# Design review: a nanobody against a Myxococcota DUF1566 domain-containing protein

Target sequence: MKRLLPRLVLGALAIAMPAAAAAPRDPPQYKFFDKDDPTIKDNFTLLEWDRRALITDATWAVADTSCSFLFGNTGRLPTIKELLTILDEDPHEKFEFGKIVFKMIDQDAFDGAQGTPVDLPYWTSTPAPDGKLWTLDFSTGAMVPKLATEKGNARCVR

Starting nanobody, numbered sequentially along the chain: QVQLVESGGGLAKPGGSLRLSCVATGTIDGISPMGWYRQAPGKDRELVAEIARRNKTTYADSVKGRFTISRDDAKNAVYLQMSDLKSEDTAVYYCNIYVIQKGGSFLIIDQYWGQGTRVTVSS

Backbone model:
């Protein structure tokens, strides 16, 4: 009884603390601070991606300017190398709007109101030959050079 | 909202020059890419030139080296200097501005158009 009372109090605190602290695990690639957090941290690259303010159907200039408003005005377009780090080369099928949709990105991590549409490739800041800019097509994983006057989507980073 | 007024269109000979002007009035919030589009008869409207933050410019291939876009932030104005004009440059030219604002955790992107100014290139 005397040893049990101090152990019961420590046991209650220790049960709450050791269960949380003692569970060894590898960190997942993507982490949210909470479900309403507008950003995703990539634990592999330490990049921070916007989750909720996807830019769609924009010229390069509009995409670049739009990214500059995010992350407390520190946002930017990713480079092609950075954007490739979120390409999922082993994607899982997902059922949307009555059809199977194929997207080469973690759709649980990048689950904002717009998700990740694949109707257009995604802008980067990386120059391509002939005055073009590299884009990434998340439906195929292909790098596609595009004129800055054409339309694309964008996922902003910092 | 935002109103755009274009001027400077008209008739030009091949190899000639024109300077288009566009002045934006009304409430403008945020950084705004500004640009020029054109629409030839029977064709879709196409982006000709765009100027973004830090005066980053882009041009359609058909006008690169012949047209120059610039702006005057004090006047909320954008300009298109057209040189070495060709008959295929004949079109109605429209001024365009994007107004980009935060809307909570997302962005609001609005696009405004002018009424257009006609450019005709013929001998």
């Amino acid at each position: 009884m005397k040893r049990l009372l101090p152990r019961l109090v420590l046991g209650a605190l220790a049960i709450a603390m050791p269960a949380a602290a003692a569970a060894p695990r590898d960190p997942p690639q993507y982490k949210f601070f909470d479900k309403d957090d507008p950003t995703i941290k990539d634990n592999f690259t330490l990049l921070e991606w916007d989750r909720r303010a996807l830019i769609t159907d924009a010229t390069w200039a509009v995409a670049d300017t739009s990214c500059s408003f995010l992350f407390g005005n520190t946002g930017r377009l990713p480079t092609i190398k950075e954007l490739l780090t979120i390409l999922d080369e082993d994607p899982h099928e997902k059922f949307e709007f009555g059809k199977i949709v194929f997207k080469m990105i973690d759709q649980d991590a990048f689950d904002g109101a717009q998700g990740t549409p694949v109707d257009l490739p995604y802008w980067t800041s990386t120059p391509a030959p002939d005055g073009k800019l590299w884009t990434l097509d998340f439906s195929t994983g292909a790098m596609v050079p595009k004129l800055a006057t054409e339309k694309g989507n964008a996922r902003c980073v910092r | 909202q935002v109103q755009l007024v274009e001027s400077g269109g008209g008739l030009a000979k091949p190899g000639g020059s024109l300077r288009l002007s566009c002045v934006a009035t009304g409430t403008i919030d945020g950084i705004s890419p500004m640009g020029w589009y054109r629409q030839a008869p029977g064709k879709d409207r196409e982006l000709v030139a765009e100027i973004a933050r830090r005066n980053k410019t882009t041009y359609a291939d058909s006008v690169k080296g012949r047209f120059t876009i610039s702006r005057d932030d004090a006047k909320n104005a954008v300009y298109l200097q057209m040189s070495d004009l060709k008959s295929e440059d004949t079109a109605v030219y429209y001024c365009n501005i994007y107004v980009i604002q935060k809307g909570g955790s997302f962005l609001i992107i609005d696009q405004y158009w002018g009424q257009g100014t006609r450019v005709t290139v013929s001998s």

All structures and binding outcomes here were computed rather than measured.

## Pro33 to His, Ile100 to Tyr

With Pro33 to His and Ile100 to Tyr in place, predicted binding fell sharply. The binder's Pro33 in CDR1 had rested on target Val62 and Thr65, and its Ile100 in CDR3 on target Thr65, Ser66 and Phe69. The variant could not be placed reliably, perhaps because one or both larger rings crowded this target helix.

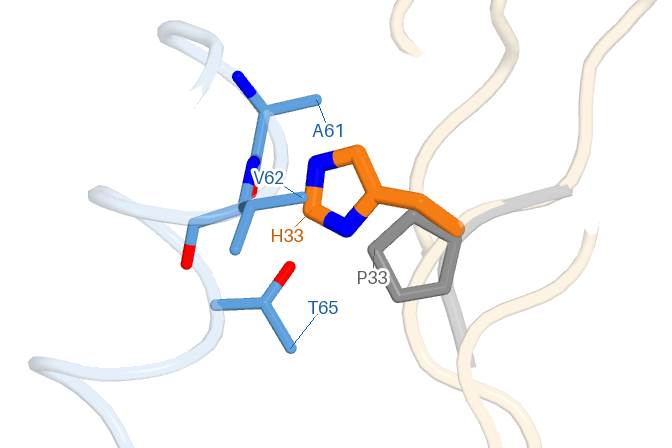
Pro33 to His on the earlier design's pose, with the old side chain gray, the new one orange and target Ala61, Val62 and Thr65 blue. Dashes in these pictures mark polar contacts in a single prediction; the text goes by what most predictions agree on, which may be fewer bonds.

## Ile31 to Tyr, Lys102 to Leu, Ser105 to Gly

Predicted affinity after these three swaps stood above that of the starting design. Binder Leu102 traded lysine's contacts with target Phe69, including a backbone hydrogen bond, for hydrophobic packing on Leu70. Binder Tyr31 only grazed target Thr65, where isoleucine had covered Thr65 and Phe69. Gly105 scarcely reached the target, but its neighbor Phe106 gained contact with target Arg52, possibly through greater loop flexibility. No swap could be credited alone, and all were carried forward.

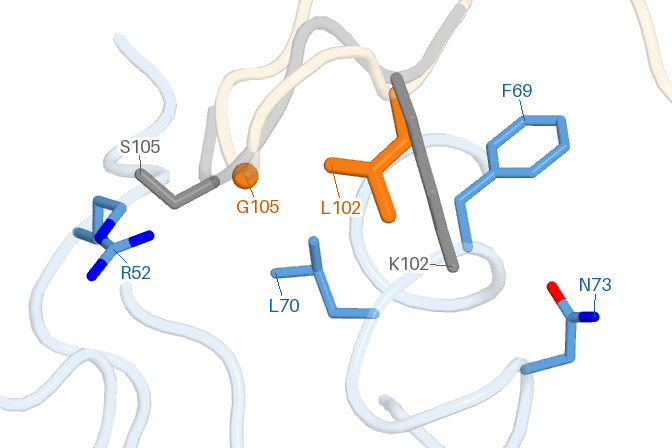
Lys102 to Leu and Ser105 to Gly, with target Arg52, Phe69 and Leu70.

## Ala52 to Ser, Arg53 to Ser

Following these CDR2 swaps, the binder was predicted to bind more weakly. Its Ser52 still met target Ala61, while its Ser53 contacted target Thr65 in place of arginine's salt bridge to Asp64 and packing on Ser68. Binder Arg54 took over the salt bridge, apparently without making up the difference.

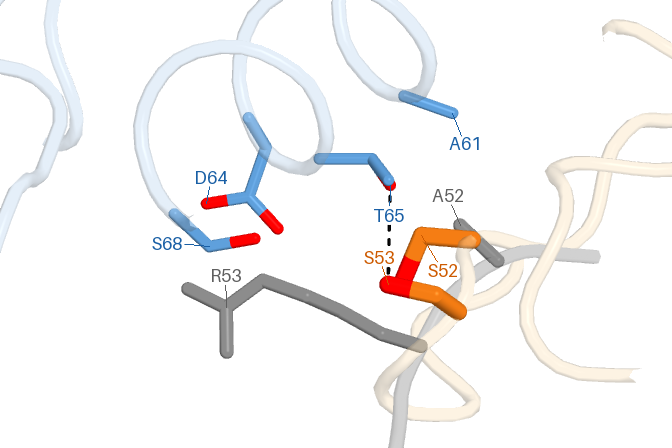
Ala52 to Ser and Arg53 to Ser, with target Ala61, Asp64, Thr65 and Ser68.

## Val99 to Leu

The Val99 to Leu swap was roughly neutral for predicted affinity. Neither side chain at this CDR3 position held a lasting contact with the target, and valine was kept.

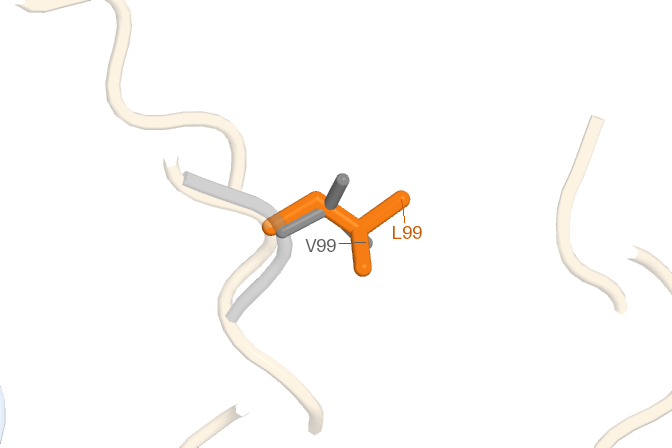
Val99 to Leu, with no target residue close enough to draw.

## Tyr31 to Pro

With Tyr31 to Pro in place, modelled binding rose. Proline settled against target Phe69, whereas tyrosine had only brushed Thr65. Its compact, nonpolar ring plausibly suited the aromatic surface and may have steadied CDR1. This became the best design so far.

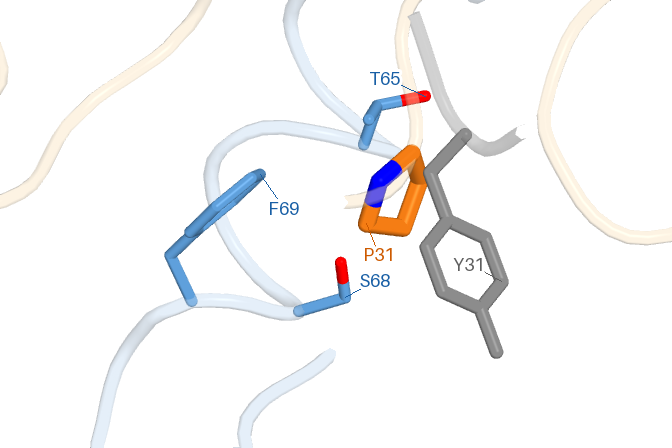
Tyr31 to Pro, with target Thr65, Ser68 and Phe69.

## Leu107 to Arg

Computed affinity after Leu107 to Arg stood far below that of the best design so far. Leucine had lain across target Ala53, Ile55, Ser66 and Leu70, and arginine left no dependable model of the complex. This mostly nonpolar patch probably could not accommodate a long, charged side chain.

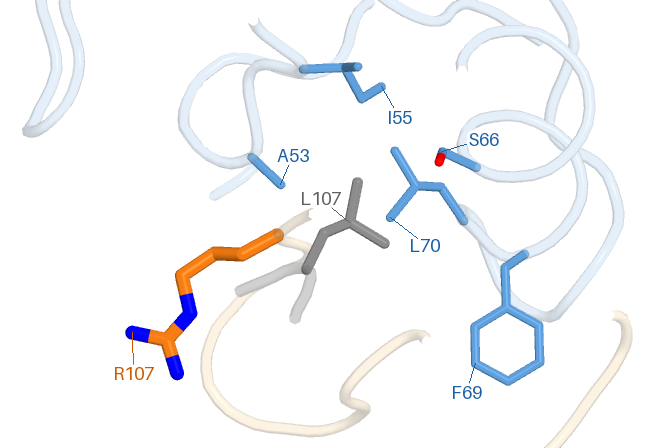
Leu107 to Arg, with target Ala53, Ile55, Ser66 and Leu70.

## Pro33 to Asn, Arg53 to Lys, Tyr98 to Phe

Following these swaps, the nanobody was expected to bind far more weakly. Its Pro33 had touched target Ala61, Val62 and Thr65, its Arg53 had paired with target Asp64, and its Tyr98 had leaned on target Val62. The variant's placement was uncertain. A polar asparagine on a largely nonpolar surface was a plausible cause, though the two conservative swaps could not be cleared.

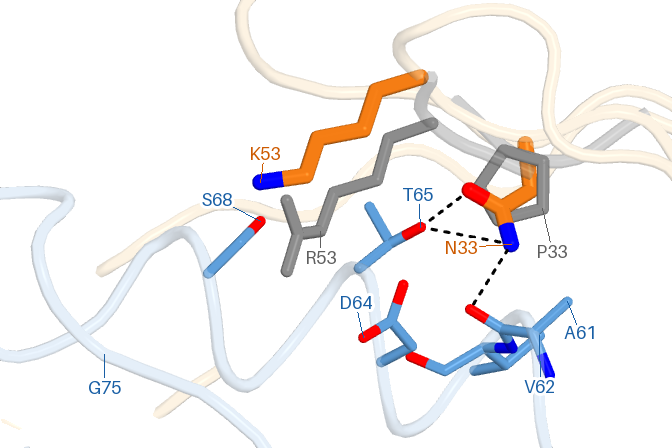
Pro33 to Asn and Arg53 to Lys, with target Ala61, Val62, Asp64 and Thr65.

## Pro31 to Tyr, Ala52 to Thr

Together, Pro31 to Tyr and Ala52 to Thr reduced predicted affinity. The positions kept their respective target partners, Phe69 and Ala61. However, binder Arg53 let go of target Asp64 and Ser68, and binder Lys56 supplied the salt bridge instead. The branched threonine may have disturbed CDR2.

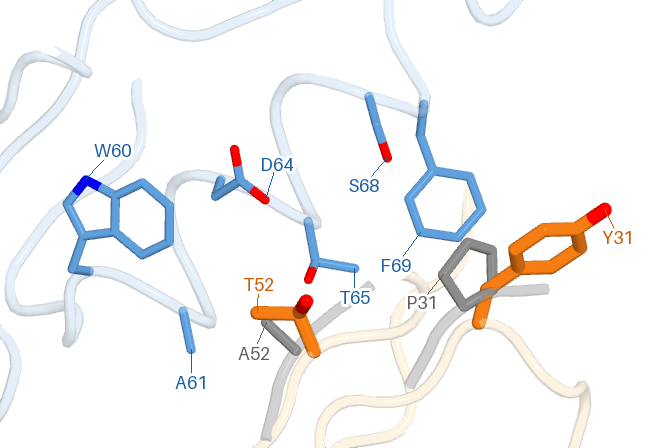
Pro31 to Tyr and Ala52 to Thr, with target Ala61, Asp64 and Phe69.

## Ile100 to Leu, Gly105 to Asp, Leu107 to Phe

With these CDR3 swaps in place, predicted binding stayed about level. Binder Phe107 covered the same patch as leucine, suggesting room for an aromatic ring. Binder Leu100 lost target Phe69, while binder Asp105 gained packing on target Arg52. The binder's Arg53 exchanged its salt bridge for a backbone hydrogen bond to target Thr65. Gains and losses may have cancelled, and no swap was kept.

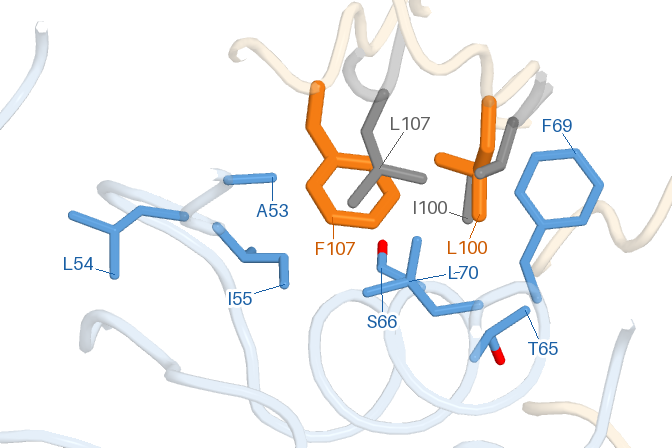
Ile100 to Leu and Leu107 to Phe, with target Ile55, Ser66, Phe69 and Leu70.

## Pro31 to Tyr, Thr58 to Ser

Modelled affinity after Pro31 to Tyr and Thr58 to Ser stood about level with that of the best design so far. Serine preserved the contact with target Ala148, while tyrosine gave up target Phe69 and only skimmed Thr65. The contacts did not explain why losing proline cost so little here. Neither swap was retained.

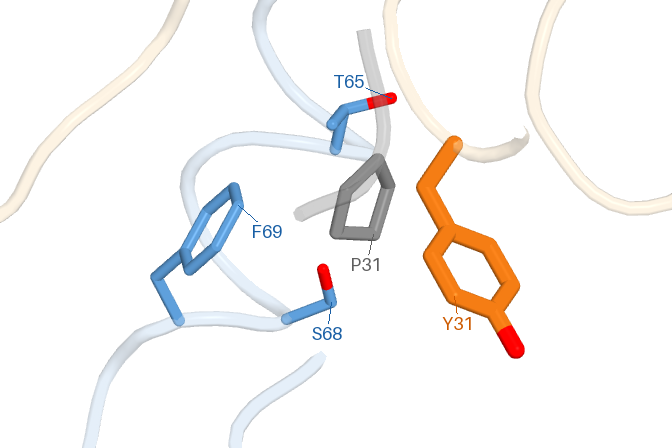
Pro31 to Tyr, with target Thr65, Ser68 and Phe69.

## Val99 to Leu, alongside Pro31

Following Val99 to Leu, now in the Pro31 background, the binder was predicted to bind about as strongly as before. The position again made no stable target contact, and valine stayed.

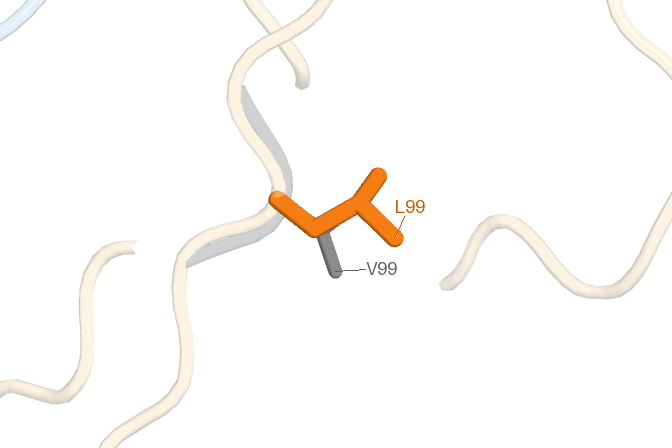
Val99 to Leu, with no target residue near enough to show.

## Pro31 to Arg, Tyr98 to Arg, Phe106 to Trp

These three swaps reduced computed affinity. Binder Arg31 kept target Phe69 and added hydrogen bonds to Thr65, Ser68 and Asn73. Binder Trp106 met target Ala113 and Gln114 but left Arg52. Binder Arg98 still touched target Val62, although binder Ile109 no longer did. The new hydrogen bonds may have been outweighed by lost packing and a charge placed against valine.

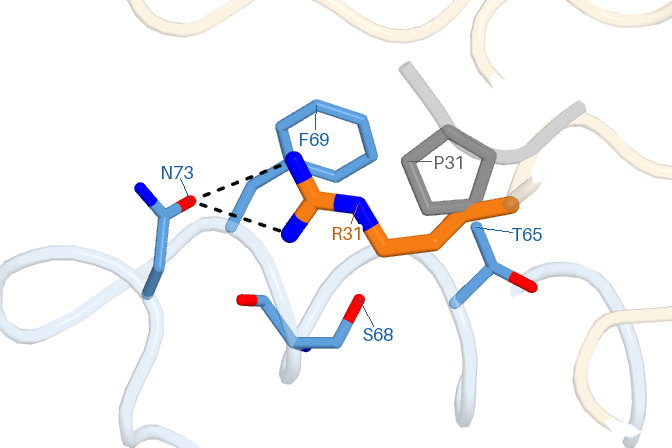
Pro31 to Arg, with target Thr65, Ser68, Phe69 and Asn73.

## Pro33 to Asp, Ile109 to Asn

With Pro33 to Asp and Ile109 to Asn in place, predicted binding fell steeply. Of proline's target partners, aspartate retained only Val62, while asparagine left Val62 to hydrogen-bond with the backbone of target Leu54. The binder shifted, separating its Pro31 from target Phe69 and its Arg53 from target Asp64. Polar groups seemed poor replacements for the hydrophobic cover around target Val62.

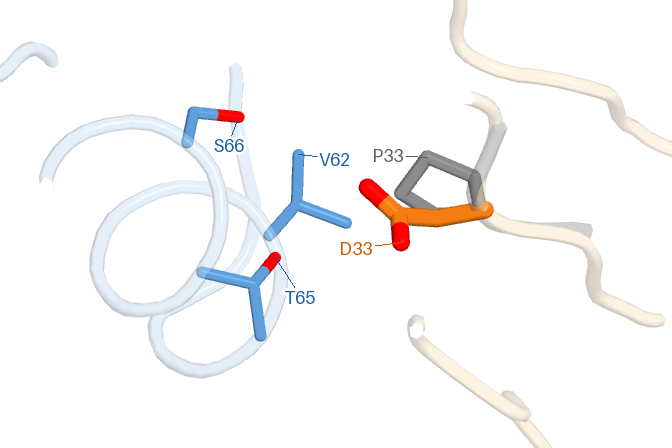
Pro33 to Asp, with the old binder laid onto the new pose beside target Val62, Thr65 and Ser66.

## Pro33 to Leu, Leu107 to Ile

Expected affinity after Pro33 to Leu and Leu107 to Ile stood far below that of the best design so far. Binder position 33 lost target Thr65, and position 107 lost target Ile55. In CDR2, Ala52 and Arg53 parted from target Ala61, Asp64 and Ser68. Both swaps preserved hydrophobicity, so size or branching was the likelier problem.

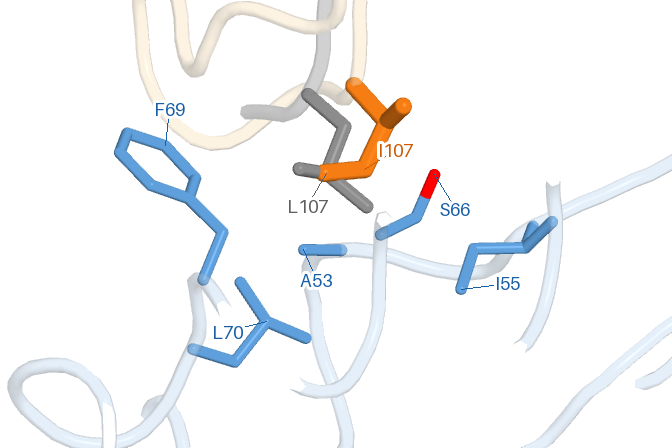
Leu107 to Ile, with target Ala53, Ile55, Ser66 and Leu70.

## Glu50 to Leu, Leu107 to Ile, Ile109 to Gly

Following these swaps, the nanobody was predicted to bind much more weakly. No trustworthy bound arrangement emerged. Leucine could not reproduce binder Glu50's hydrogen bond to target Thr59, glycine had no side chain to cover target Val62, and isoleucine altered the shape facing target Ile55. Any of these could have contributed.

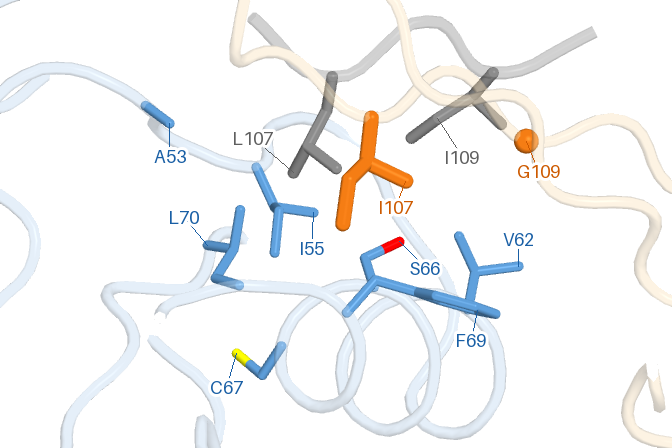
Leu107 to Ile and Ile109 to Gly, with target Ile55, Val62, Ser66 and Leu70.

## Gly30 to Glu, Ile100 to Leu, Leu102 to Tyr

This set of swaps greatly reduced modelled affinity. The binder's Glu30 and Tyr102 both packed against target Phe69, while its Pro31 and Leu100 lost that ring. Binder Arg53 traded its salt bridge for hydrogen bonds to target Thr65 and Ser68. The bulkier newcomers may have displaced better-fitting contacts around target Phe69.

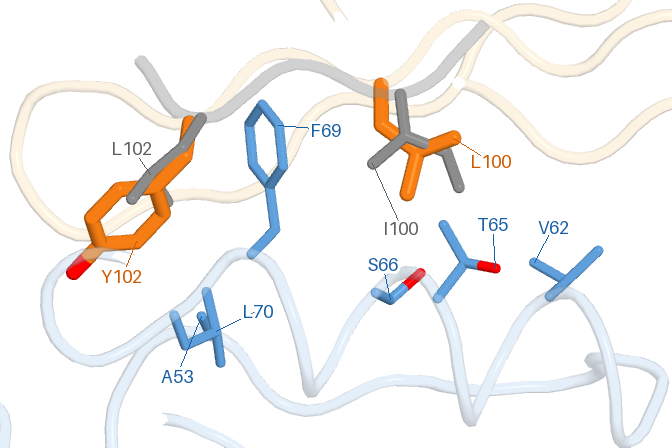
Ile100 to Leu and Leu102 to Tyr, with target Thr65, Ser66, Phe69 and Leu70.

## Pro31 to Tyr, Pro33 to Val

With Pro31 to Tyr and Pro33 to Val in place, predicted binding rose, and both swaps were kept. Valine, small and nonpolar, preserved proline's contacts with target Ala61, Val62 and Thr65. Tyrosine now lay along target Thr65, Ser68 and Phe69 and hydrogen-bonded to Asn73. Binder Leu102 gained target Phe69, and binder Lys56 replaced Arg53 opposite target Asp64. Tyr31 had not surpassed proline while Pro33 was present, so valine may have freed CDR1 to seat the ring, though it was never tried alone.

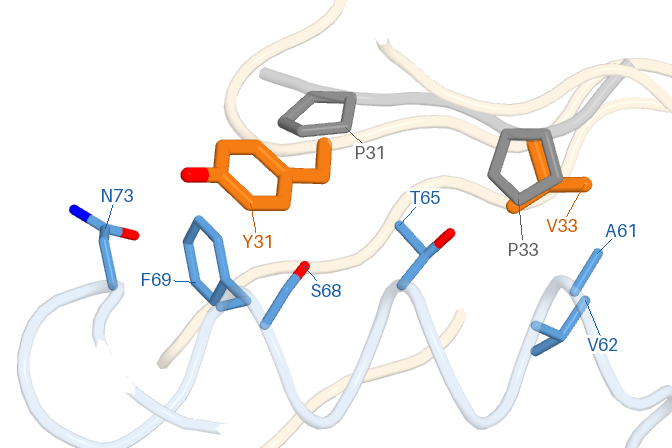
Pro31 to Tyr and Pro33 to Val, with target Val62, Thr65, Phe69 and Asn73.

## Ile31 to Tyr, Pro33 to Val, Lys102 to Leu and Ser105 to Gly together

That variant was the best overall. It differed from the start by these four swaps and was predicted to bind far more strongly, through a confidently modelled interface.

Final sequence: QVQLVESGGGLAKPGGSLRLSCVATGTIDGYSVMGWYRQAPGKDRELVAEIARRNKTTYADSVKGRFTISRDDAKNAVYLQMSDLKSEDTAVYYCNIYVIQLGGGFLIIDQYWGQGTRVTVSS

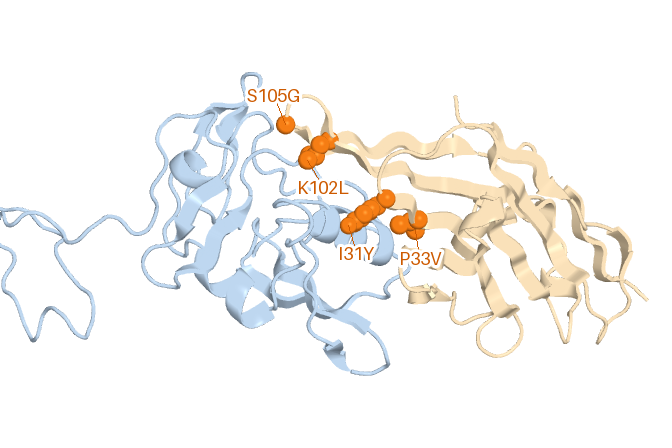
The final complex, with the target pale blue, the binder pale orange and side chains that differ from the start as orange spheres.

The predictions favored close, mostly nonpolar packing along the target helix from Ala61 to Phe69. At binder position 33, that meant compact valine or proline; variants carrying His, Asn, Asp or Leu all fared far worse, although each included other swaps. Position 31 did best against target Phe69, as proline or as tyrosine paired with Val33. In CDR3, the favored arrangement put Tyr98 and Ile109 on target Val62, and the binder's Ile100 and Leu102 on target Phe69. Binder position 107 suited leucine over target Ala53, Ile55 and Leu70; phenylalanine appeared tolerated, whereas isoleucine occurred only in much poorer variants.

Around this core, the favored designs kept binder Glu50's hydrogen bond to target Thr59 and offered target Asp64 a basic CDR2 residue, though one variant held level after losing that salt bridge. The predictions argued most directly against arginine at binder position 107 and, less cleanly, against adding polar groups around target Val62 or trading hydrophobic packing for extra hydrogen bonds.